# Tuning a minibinder against a bacterial antidote protein

The target is a bacterial plasmid maintenance system antidote protein of the XRE family: MTRITTHPGEILKEEFMVPYELSASKLSGYLGVPLSRITEIVREKRGVSADTAIRLAKFFGTTPEFWTNLQARHDFSKIQAEKKTELQRIPTCQEVGACMVS

The starting design is a 93-residue minibinder: SDEVDEIAEDFFEFLELAVLGRVPEDVAEYYRRQQPALRERLRGLSPEERIRVINGDLDRLERLIERRHPGEARHYRPLLEIVKRFAARIIRR

Computed backbone of the complex, before any changes:
Amino acid sequence: MTRITTHPGEILKEEFMVPYELSASKLSGYLGVPLSRITEIVREKRGVSADTAIRLAKFFGTTPEFWTNLQARHDFSKIQAEKKTELQRIPTCQEVGACMVS
Amino acid sequence: SDEVDEIAEDFFEFLELAVLGRVPEDVAEYYRRQQPALRERLRGLSPEERIRVINGDLDRLERLIERRHPGEARHYRPLLEIVKRFAARIIRR
């Protein structure tokens, strides 16, 4: 069974903010972003954008790609889990004869 | 025929994103060659045994970094602790 992978907001909260005793208020201040951006990410209501990924990477010493790849992996897993039947209906190019070169 | 251990694969992907993409390539290549054996070792273990094996394996990775690149393991230690916390949390879930 394909599982939905961890949202980057859970990683931010549980692996960074909690151990370092960082509130959303303090972190947003350090990153120079609105408080709501951090709280919505932690609540998994907002994804990590490229802008946020770069700021998090600078502050925590990760790469920006750490955050954007976590986000992409989560997004793929969620769509593949929630829309499995819909996606299975998509034919391959070969099945419909569209990838034939004359 | 072999069932995929999704929790173990989540760990391996997270480790790749957090650490292996950043360490010196000689270390990363050597460590990745060991991963099939670690995957097999994890298959029959209880959650607490998995956590102990993973923590020991991450300690081994830290030592490998230091042995091959003296003075550099300290740069990755905080990330390795993050990987340990992540692994424990997903295994106990």
């Amino acid at each position: 069974m394909t599982r939905i992978t961890t949202h980057p907001g859970e990683i931010l909260k549980e692996e960074f903010m909690v151990p370092y005793e960082l509130s959303a208020s303090k972190l947003s201040g350090y990153l120079g972003v609105p408080l709501s951006r951090i709280t919505e990410i932690v609540r998994e209501k907002r994804g990590v954008s490229a802008d946020t990924a770069i700021r998090l990477a600078k502050f925590f010493g990760t790469t920006p790609e750490f955050w954007t790849n976590l986000q992409a992996r989560h997004d793929f897993s969620k769509i593949q889990a929630e829309k499995k039947t819909e996606l299975q209906r998509i034919p391959t190019c070969q099945e419909v004869g569209a990838c034939m070169v004359s | 025929s072999d069932e995929v251990d999704e929790i173990a694969e989540d760990f391996f992907e997270f480790l790749e994103l957090a650490v292996l993409g950043r360490v010196p390539e000689d270390v990363a290549e050597y460590y990745r060659r060991q991963q099939p054996a670690l995957r097999e070792r994890l298959r029959g273990l209880s959650p607490e045994e998995r956590i102990r094996v993973i923590n020991g394996d991450l300690d081994r990775l830290e030592r490998l970094i230091e042995r091959r690149h003296p003075g550099e393991a300290r740069h990755y230690r905080p990330l390795l602790e993050i990987v340990k916390r992540f692994a424990a949390r997903i295994i106990r879930r």

The target's site has a hydrophobic patch formed by Ile11, Phe16, Phe66 and Leu70, bordered by acidic Glu10, Glu14 and Glu15 and basic Arg3 and Arg73. The binder meets it mainly with its first and fourth helices. Every structure and binding change here comes from computation, with nothing measured in a lab.

Each round makes one mutation in the running best, which begins as the starting design.

## Round 1: glutamate 13 to aspartate

Problem: The binder's Glu13, in helix 1, lies against the target's Arg73 and forms a salt bridge with it. Would shortening it to aspartate disrupt binding?

Solution: No, predicted binding looks undisturbed. Asp13 pairs with both Arg73 and Arg3 of the target, so either acid seems to serve. Without a clear gain, Glu13 stays.

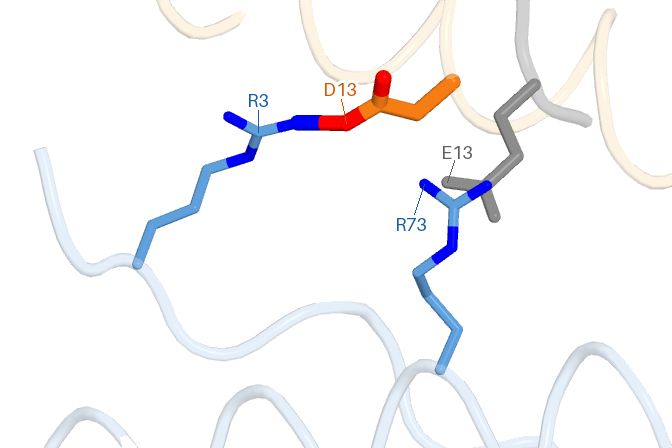
Glutamate 13 (gray) to aspartate (orange), with the target's Arg3 and Arg73 in blue. Here and below, any dashes link polar atoms that lie close in one sampled model; only those that persist from model to model count as bonds in the text.

## Round 2: isoleucine 82 to alanine

Problem: In helix 4, the binder's Ile82 rests on the target's Phe16. Is trimming it to alanine a neutral change?

Solution: No, it's predicted to be beneficial, and Ala82 joins the running best. Alanine still touches Phe16, while the binder's Leu17 gains contact with the target's Phe66. The smaller side chain may let the two surfaces settle together.

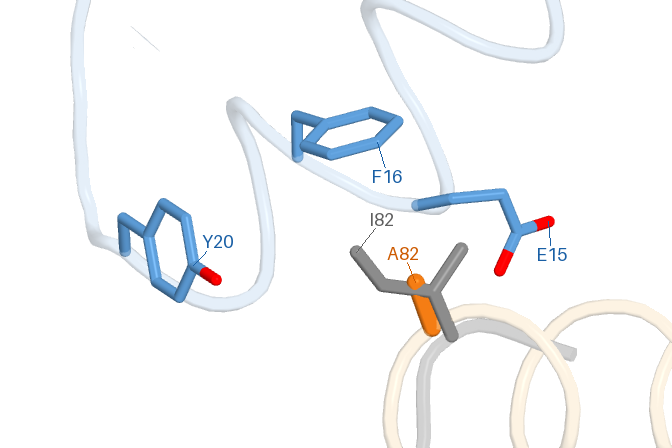
Isoleucine 82 to alanine, beside the target's Glu15, Phe16 and Tyr20.

## Round 3: phenylalanine 86 to tryptophan

Problem: The binder's Phe86, in helix 4, contacts the target's Ile11 and Glu15, and its backbone hydrogen-bonds to that glutamate. Is tryptophan an upgrade?

Solution: No, it's a large predicted downgrade, with no reliable bound arrangement. The double ring probably needs more room than this spot offers.

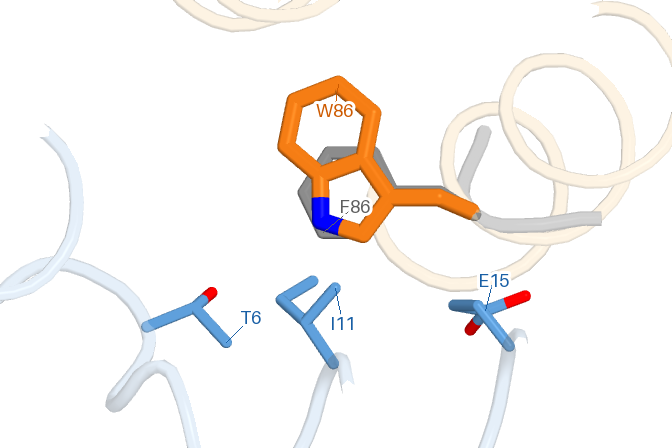
Phenylalanine 86 to tryptophan, near the target's Thr6, Ile11 and Glu15.

## Round 4: phenylalanine 14 to isoleucine

Problem: From helix 1, the binder's Phe14 reaches the target's Ile11, Phe66 and Leu70. Does isoleucine improve recognition of the target?

Solution: No, predicted recognition worsens sharply, and the binder's placement becomes uncertain. Isoleucine is hydrophobic too, but its short, branched shape likely cannot span the patch as the ring does.

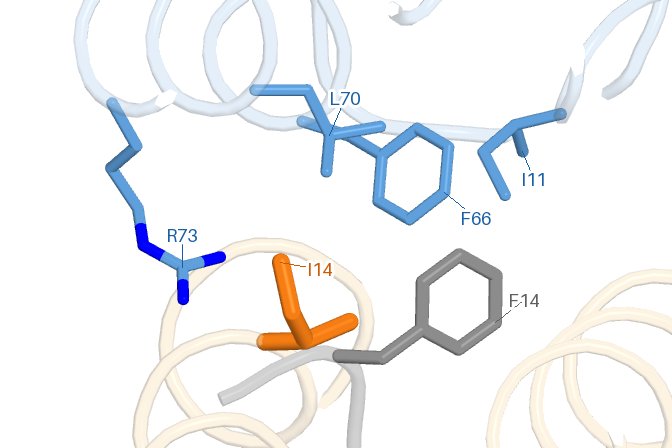
Phenylalanine 14 to isoleucine, facing the target's Ile11, Phe66 and Leu70.

## Round 5: arginine 22 to proline

Problem: The binder's loop residue Arg22 touches the target's Thr63 and hydrogen-bonds to the backbone of its Gly61. Would proline disrupt binding?

Solution: No, it enhances predicted binding and is carried forward. Pro22 gives up the hydrogen bond but keeps the Thr63 contact. Proline restricts the backbone, which may hold the loop in a useful shape.

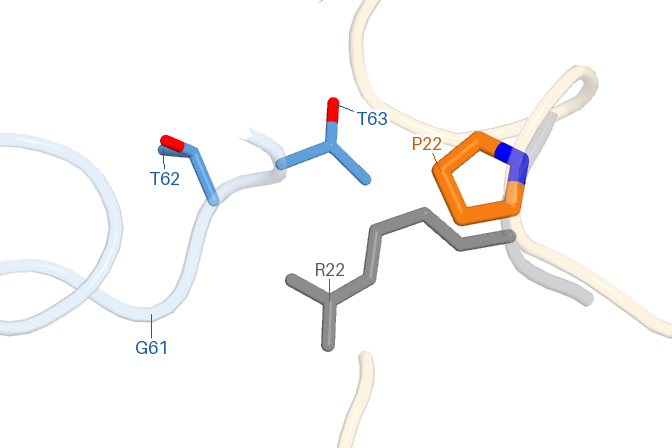
Arginine 22 to proline, alongside the target's Gly61, Thr62 and Thr63.

## Round 6: proline 22 to glycine

Problem: The binder's new Pro22 sits against the target's Thr63. Is glycine a neutral replacement?

Solution: No, it's predicted to be highly detrimental. Gly22 only grazes Thr63, although the binder gains a hydrogen bond from Gly21's backbone to that threonine and a contact from Leu79 to the target's Phe66. Glycine is very flexible, so this fits the idea that the loop benefits from stiffness.

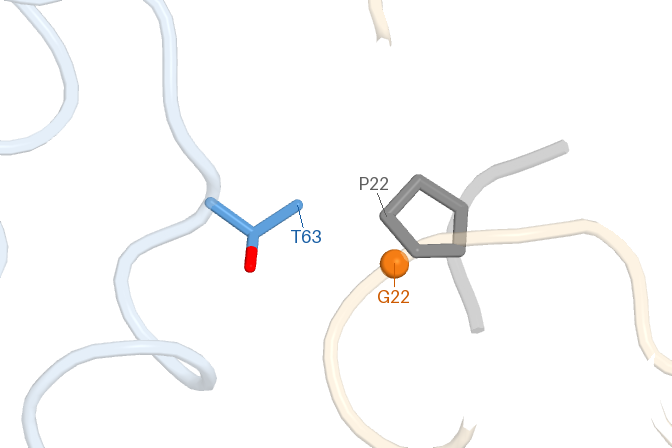
Proline 22 to glycine, next to the target's Thr63.

## Round 7: aspartate 10 to tryptophan

Problem: The binder's Asp10, in helix 1, forms a salt bridge with the target's Arg3. Is tryptophan an upgrade here?

Solution: No, the prediction is a steep downgrade, and no convincing complex emerges. Losing the charge and adding bulk could both contribute.

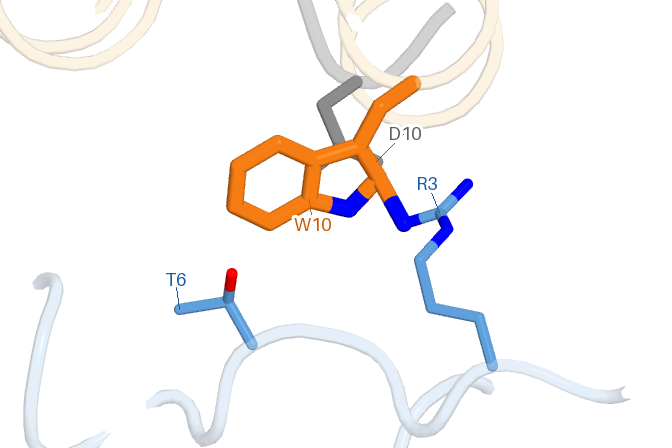
Aspartate 10 to tryptophan, near the target's Arg3 and Thr6.

## Round 8: alanine 18 to isoleucine

Problem: The binder's Ala18, in helix 1, touches the target's Phe66. Does isoleucine confer better recognition?

Solution: No, computed recognition is far worse. Ile18 reaches the target's Phe66, Asn69 and Leu70, and some packing is gained elsewhere. However, the binder's Leu17 leaves Leu70, and its Glu6 loses a salt bridge to the target's Arg3. In this design, the extra bulk seems to unsettle existing contacts.

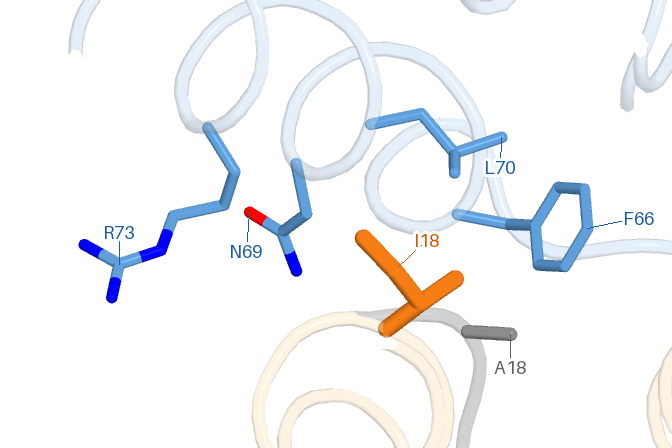
Alanine 18 to isoleucine, with the old binder laid onto the new pose by the target's Phe66, Asn69 and Leu70.

## Round 9: arginine 89 to lysine

Problem: In helix 4, the binder's Arg89 lies against the target's Glu10 and Glu14 and forms salt bridges with its Glu10 and Glu15. Would lysine disrupt binding?

Solution: Yes, predicted binding is severely disrupted, leaving no trustworthy pose. The charge is unchanged, so arginine's broad tip, able to engage several acids at once, is probably what matters.

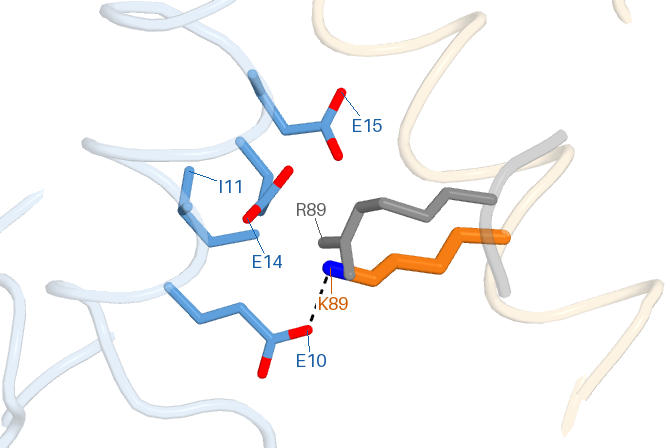
Arginine 89 to lysine, among the target's Glu10, Glu14 and Glu15.

## Round 10: arginine 93 to isoleucine

Problem: Arg93, at the binder's C-terminus, forms a salt bridge with the target's Glu10. Is isoleucine neutral as far as binding goes?

Solution: No, it's detrimental in the model. Ile93 finds no lasting contact with the target, and the missing charge pair is the likely cost.

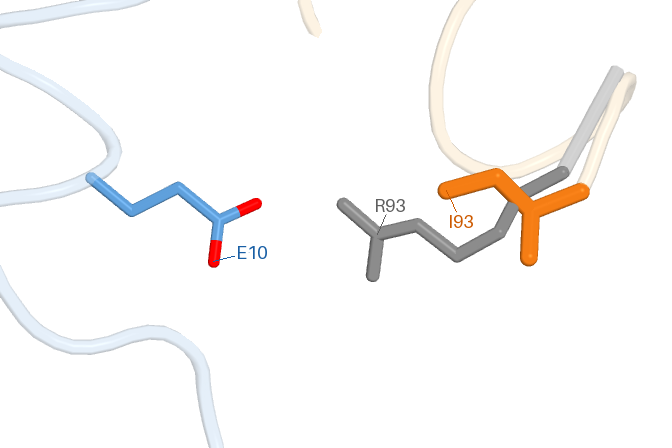
Arginine 93 to isoleucine, with the target's Glu10.

## Round 11: phenylalanine 14 to arginine

Problem: In the running best, the binder's Phe14 nestles against the target's Ile11 and Phe66. Is arginine an upgrade?

Solution: No, it's a major predicted downgrade, and the binder cannot be placed with confidence. Burying a charge in a hydrophobic patch is probably too costly.

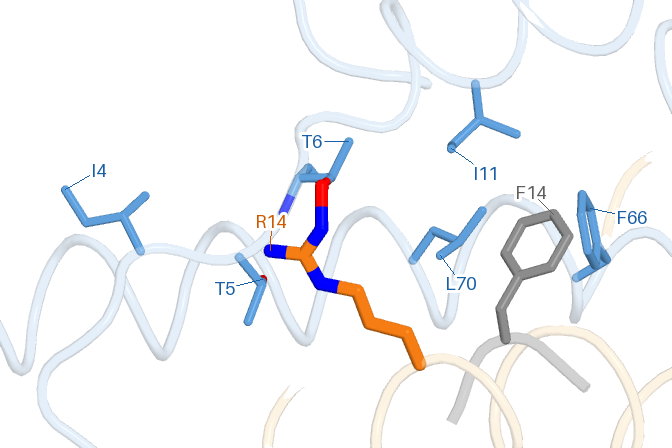
Phenylalanine 14 to arginine, near the target's Thr6, Ile11, Phe66 and Leu70.

## Round 12: aspartate 10 to glutamate

Problem: The binder's Asp10 pairs with the target's Arg3. Does glutamate, one carbon longer, improve recognition?

Solution: Yes, predicted recognition improves greatly, making this the running best. The binder's Glu10 keeps the salt bridge, touches the target's Thr5, and hydrogen-bonds to both the backbone and side chain of its Thr6. The binder's Phe86 also gains contact with Thr6.

The extra reach appears to secure the target's N-terminal loop, outweighing some costs: the binder's Glu6 loses its salt bridge to Arg3, its Arg93 comes near that same positive residue, and its Pro22 leaves the target's Thr63.

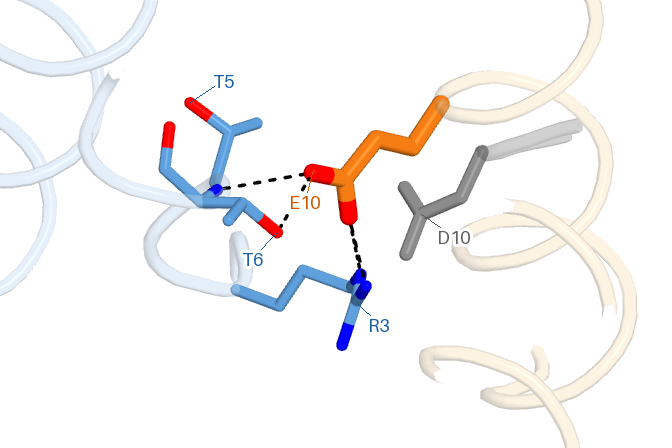
Aspartate 10 to glutamate, beside the target's Arg3, Thr5 and Thr6.

## Round 13: arginine 85 to asparagine

Problem: The binder's Arg85, in helix 4, touches the target's Pro19 and hydrogen-bonds to the backbone of its Glu15. Would asparagine disrupt binding?

Solution: No, modelled binding looks about the same. Asn85 hydrogen-bonds to the target's Glu15 and the backbone of its Glu14, while the binder's Ala82 trades the target's Phe16 for Glu15. One set of polar contacts apparently replaces another, and Arg85 stays.

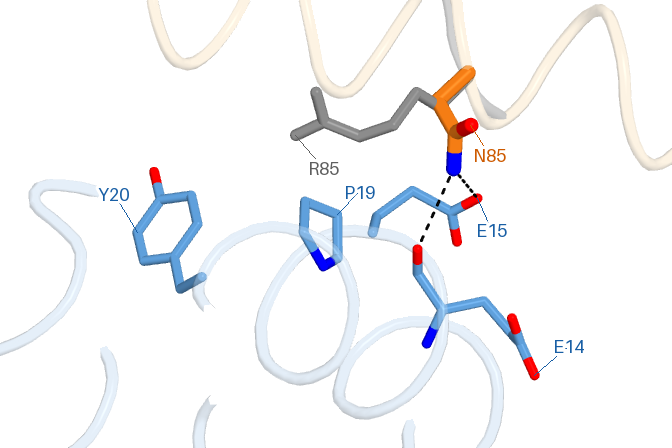
Arginine 85 to asparagine, near the target's Glu14, Glu15 and Pro19.

## Round 14: phenylalanine 86 to leucine

Problem: The binder's Phe86 now contacts the target's Thr6, Ile11 and Glu15. Is leucine a neutral change?

Solution: No, it's predicted to be very damaging, with no dependable docking. Since both larger tryptophan and smaller leucine fare badly, this spot seems closely matched to a phenyl ring.

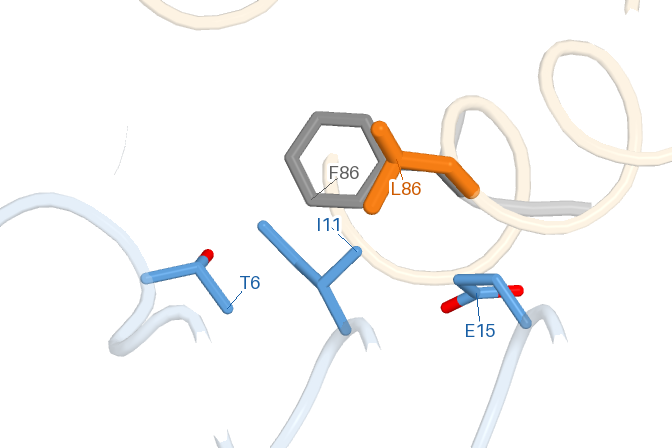
Phenylalanine 86 to leucine, with the variant laid onto the earlier pose by the target's Thr6, Ile11 and Glu15.

## Round 15: leucine 79 to tyrosine

Problem: In helix 4, the binder's Leu79 leans on the target's Phe16. Is tyrosine an upgrade?

Solution: No, it's a predicted downgrade. Tyr79 hydrogen-bonds to the target's backbone at Phe60 and Gly61, and the binder's Arg85 gains a salt bridge to the target's Glu15. But binder positions 79 and 82 both lose Phe16, and Phe86 loses its backbone hydrogen bond. The polar gains apparently fail to repay those losses.

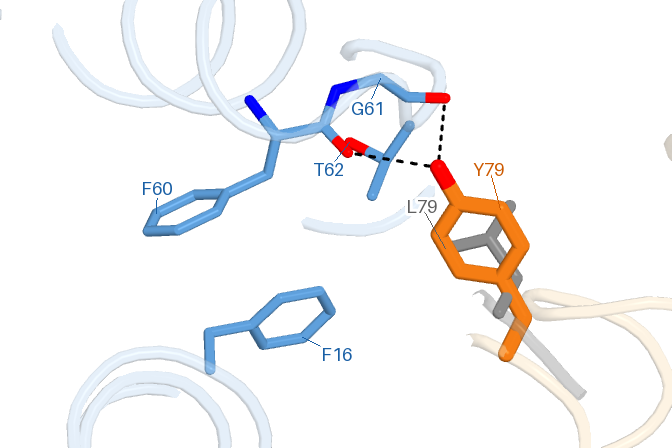
Leucine 79 to tyrosine, with the target's Phe16, Phe60 and Gly61.

## Round 16: leucine 79 to alanine

Problem: The binder's Leu79 remains against the target's Phe16. Does the smaller alanine improve recognition?

Solution: No, predicted recognition worsens. The binder shifts, and Ala79 touches the target's Phe66 instead. Despite new contacts elsewhere, the binder's Leu17 leaves Phe66, and its Glu10 loses the target's Thr5 and the backbone of Thr6. Leucine's fit against Phe16 may keep the whole interface aligned.

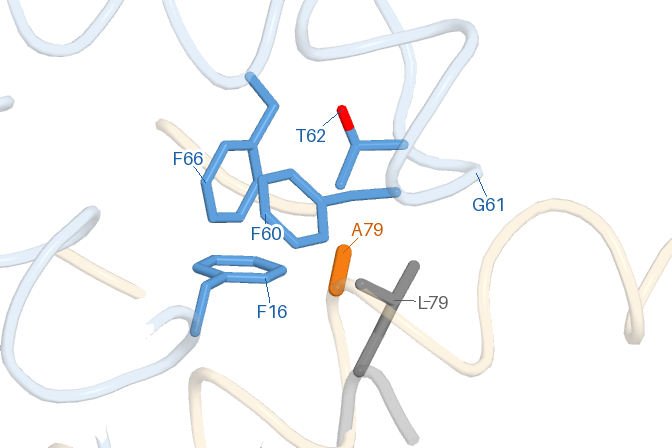
Leucine 79 to alanine, near the target's Phe16, Phe60 and Phe66.

## Round 17: phenylalanine 14 to tyrosine

Problem: The binder's Phe14 sits among the target's Ile11, Phe66 and Leu70. Would tyrosine's added hydroxyl disrupt binding?

Solution: Yes, predicted binding is weaker. Tyr14 keeps the same partners, though the binder's Ala82 loses the target's Phe16. The ring probably limits the damage compared with isoleucine or arginine, but a hydroxyl may be unwelcome in such oily surroundings.

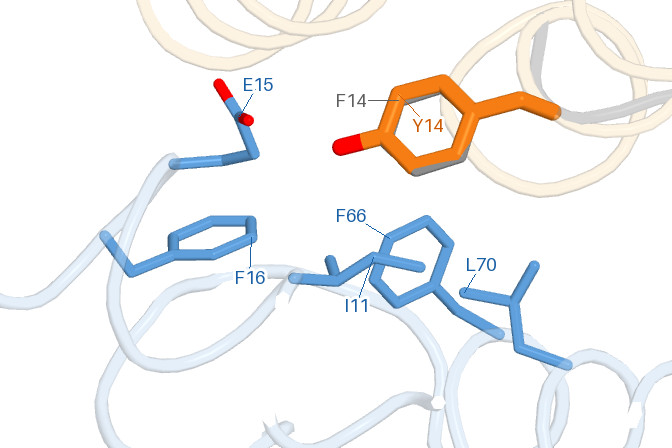
Phenylalanine 14 to tyrosine, among the target's Ile11, Phe16, Phe66 and Leu70.

## Round 18: alanine 18 to isoleucine

Problem: The binder's Ala18 still touches the target's Phe66, but the running best now has glutamate at position 10. Is isoleucine a neutral change in this setting?

Solution: Yes, it's predicted to be about neutral, so Ala18 stays. Ile18 touches only Phe66. The binder's Pro22 regains the target's Thr63, while its Leu17 and Leu79 lose the target's Phe66 and Phe16, respectively. The contrast with round 8 suggests that the binder's Glu10 steadies the interface enough to tolerate the bulk.

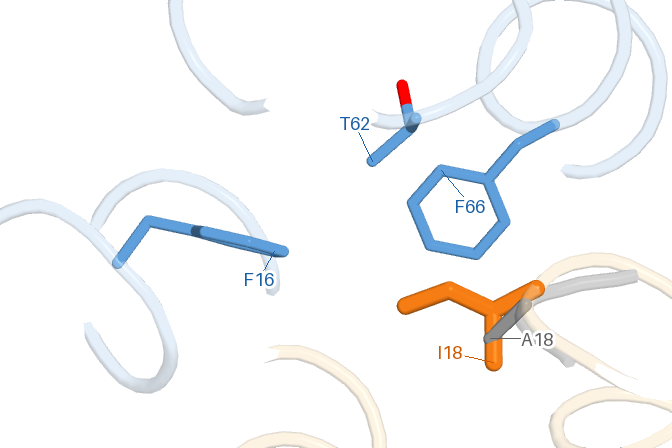
Alanine 18 to isoleucine, beside the target's Phe16, Thr62 and Phe66.

## The resulting design

The overall best carries isoleucine 82 to alanine, arginine 22 to proline and aspartate 10 to glutamate. It is predicted to bind far better than the start, with a confidently modelled interface.

Its sequence is: SDEVDEIAEEFFEFLELAVLGPVPEDVAEYYRRQQPALRERLRGLSPEERIRVINGDLDRLERLIERRHPGEARHYRPLLEAVKRFAARIIRR

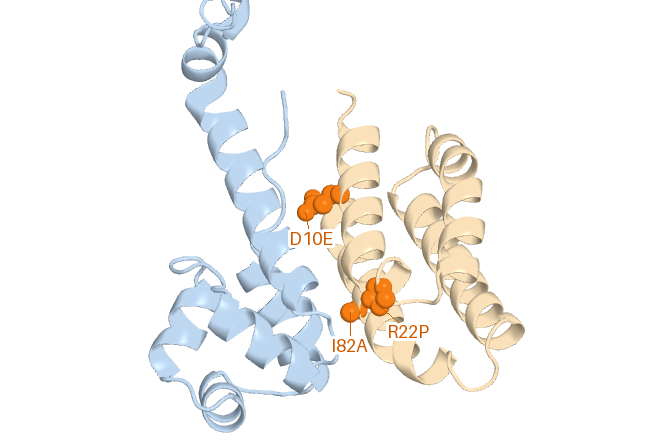
The final complex, with the target pale blue, the binder pale orange and the mutated side chains as orange spheres.

## What this target wants

The predictions favor a closely fitted hydrophobic center: phenylalanine at binder positions 14 and 86 around the target's Ile11, with the binder's Leu79 and a small Ala82 against the target's Phe16. The binder's Leu17 and Ala18 cover the target's Phe66.

At the rim, they favor glutamate at binder position 10, long enough to link the target's Arg3 and Thr6, and arginines at binder positions 89 and 93 facing the target's glutamates. Proline suits the binder's loop at 22. Its positions 13 and 85 look more forgiving, accepting aspartate and asparagine respectively.

In the binder, the predictions argue against resizing either phenylalanine, adding polarity at 14, swapping Leu79 for tyrosine or alanine, putting glycine at 22, or making positions 10 and 93 hydrophobic. Even lysine is a poor substitute at 89, and extra bulk at 18 is neutral at best.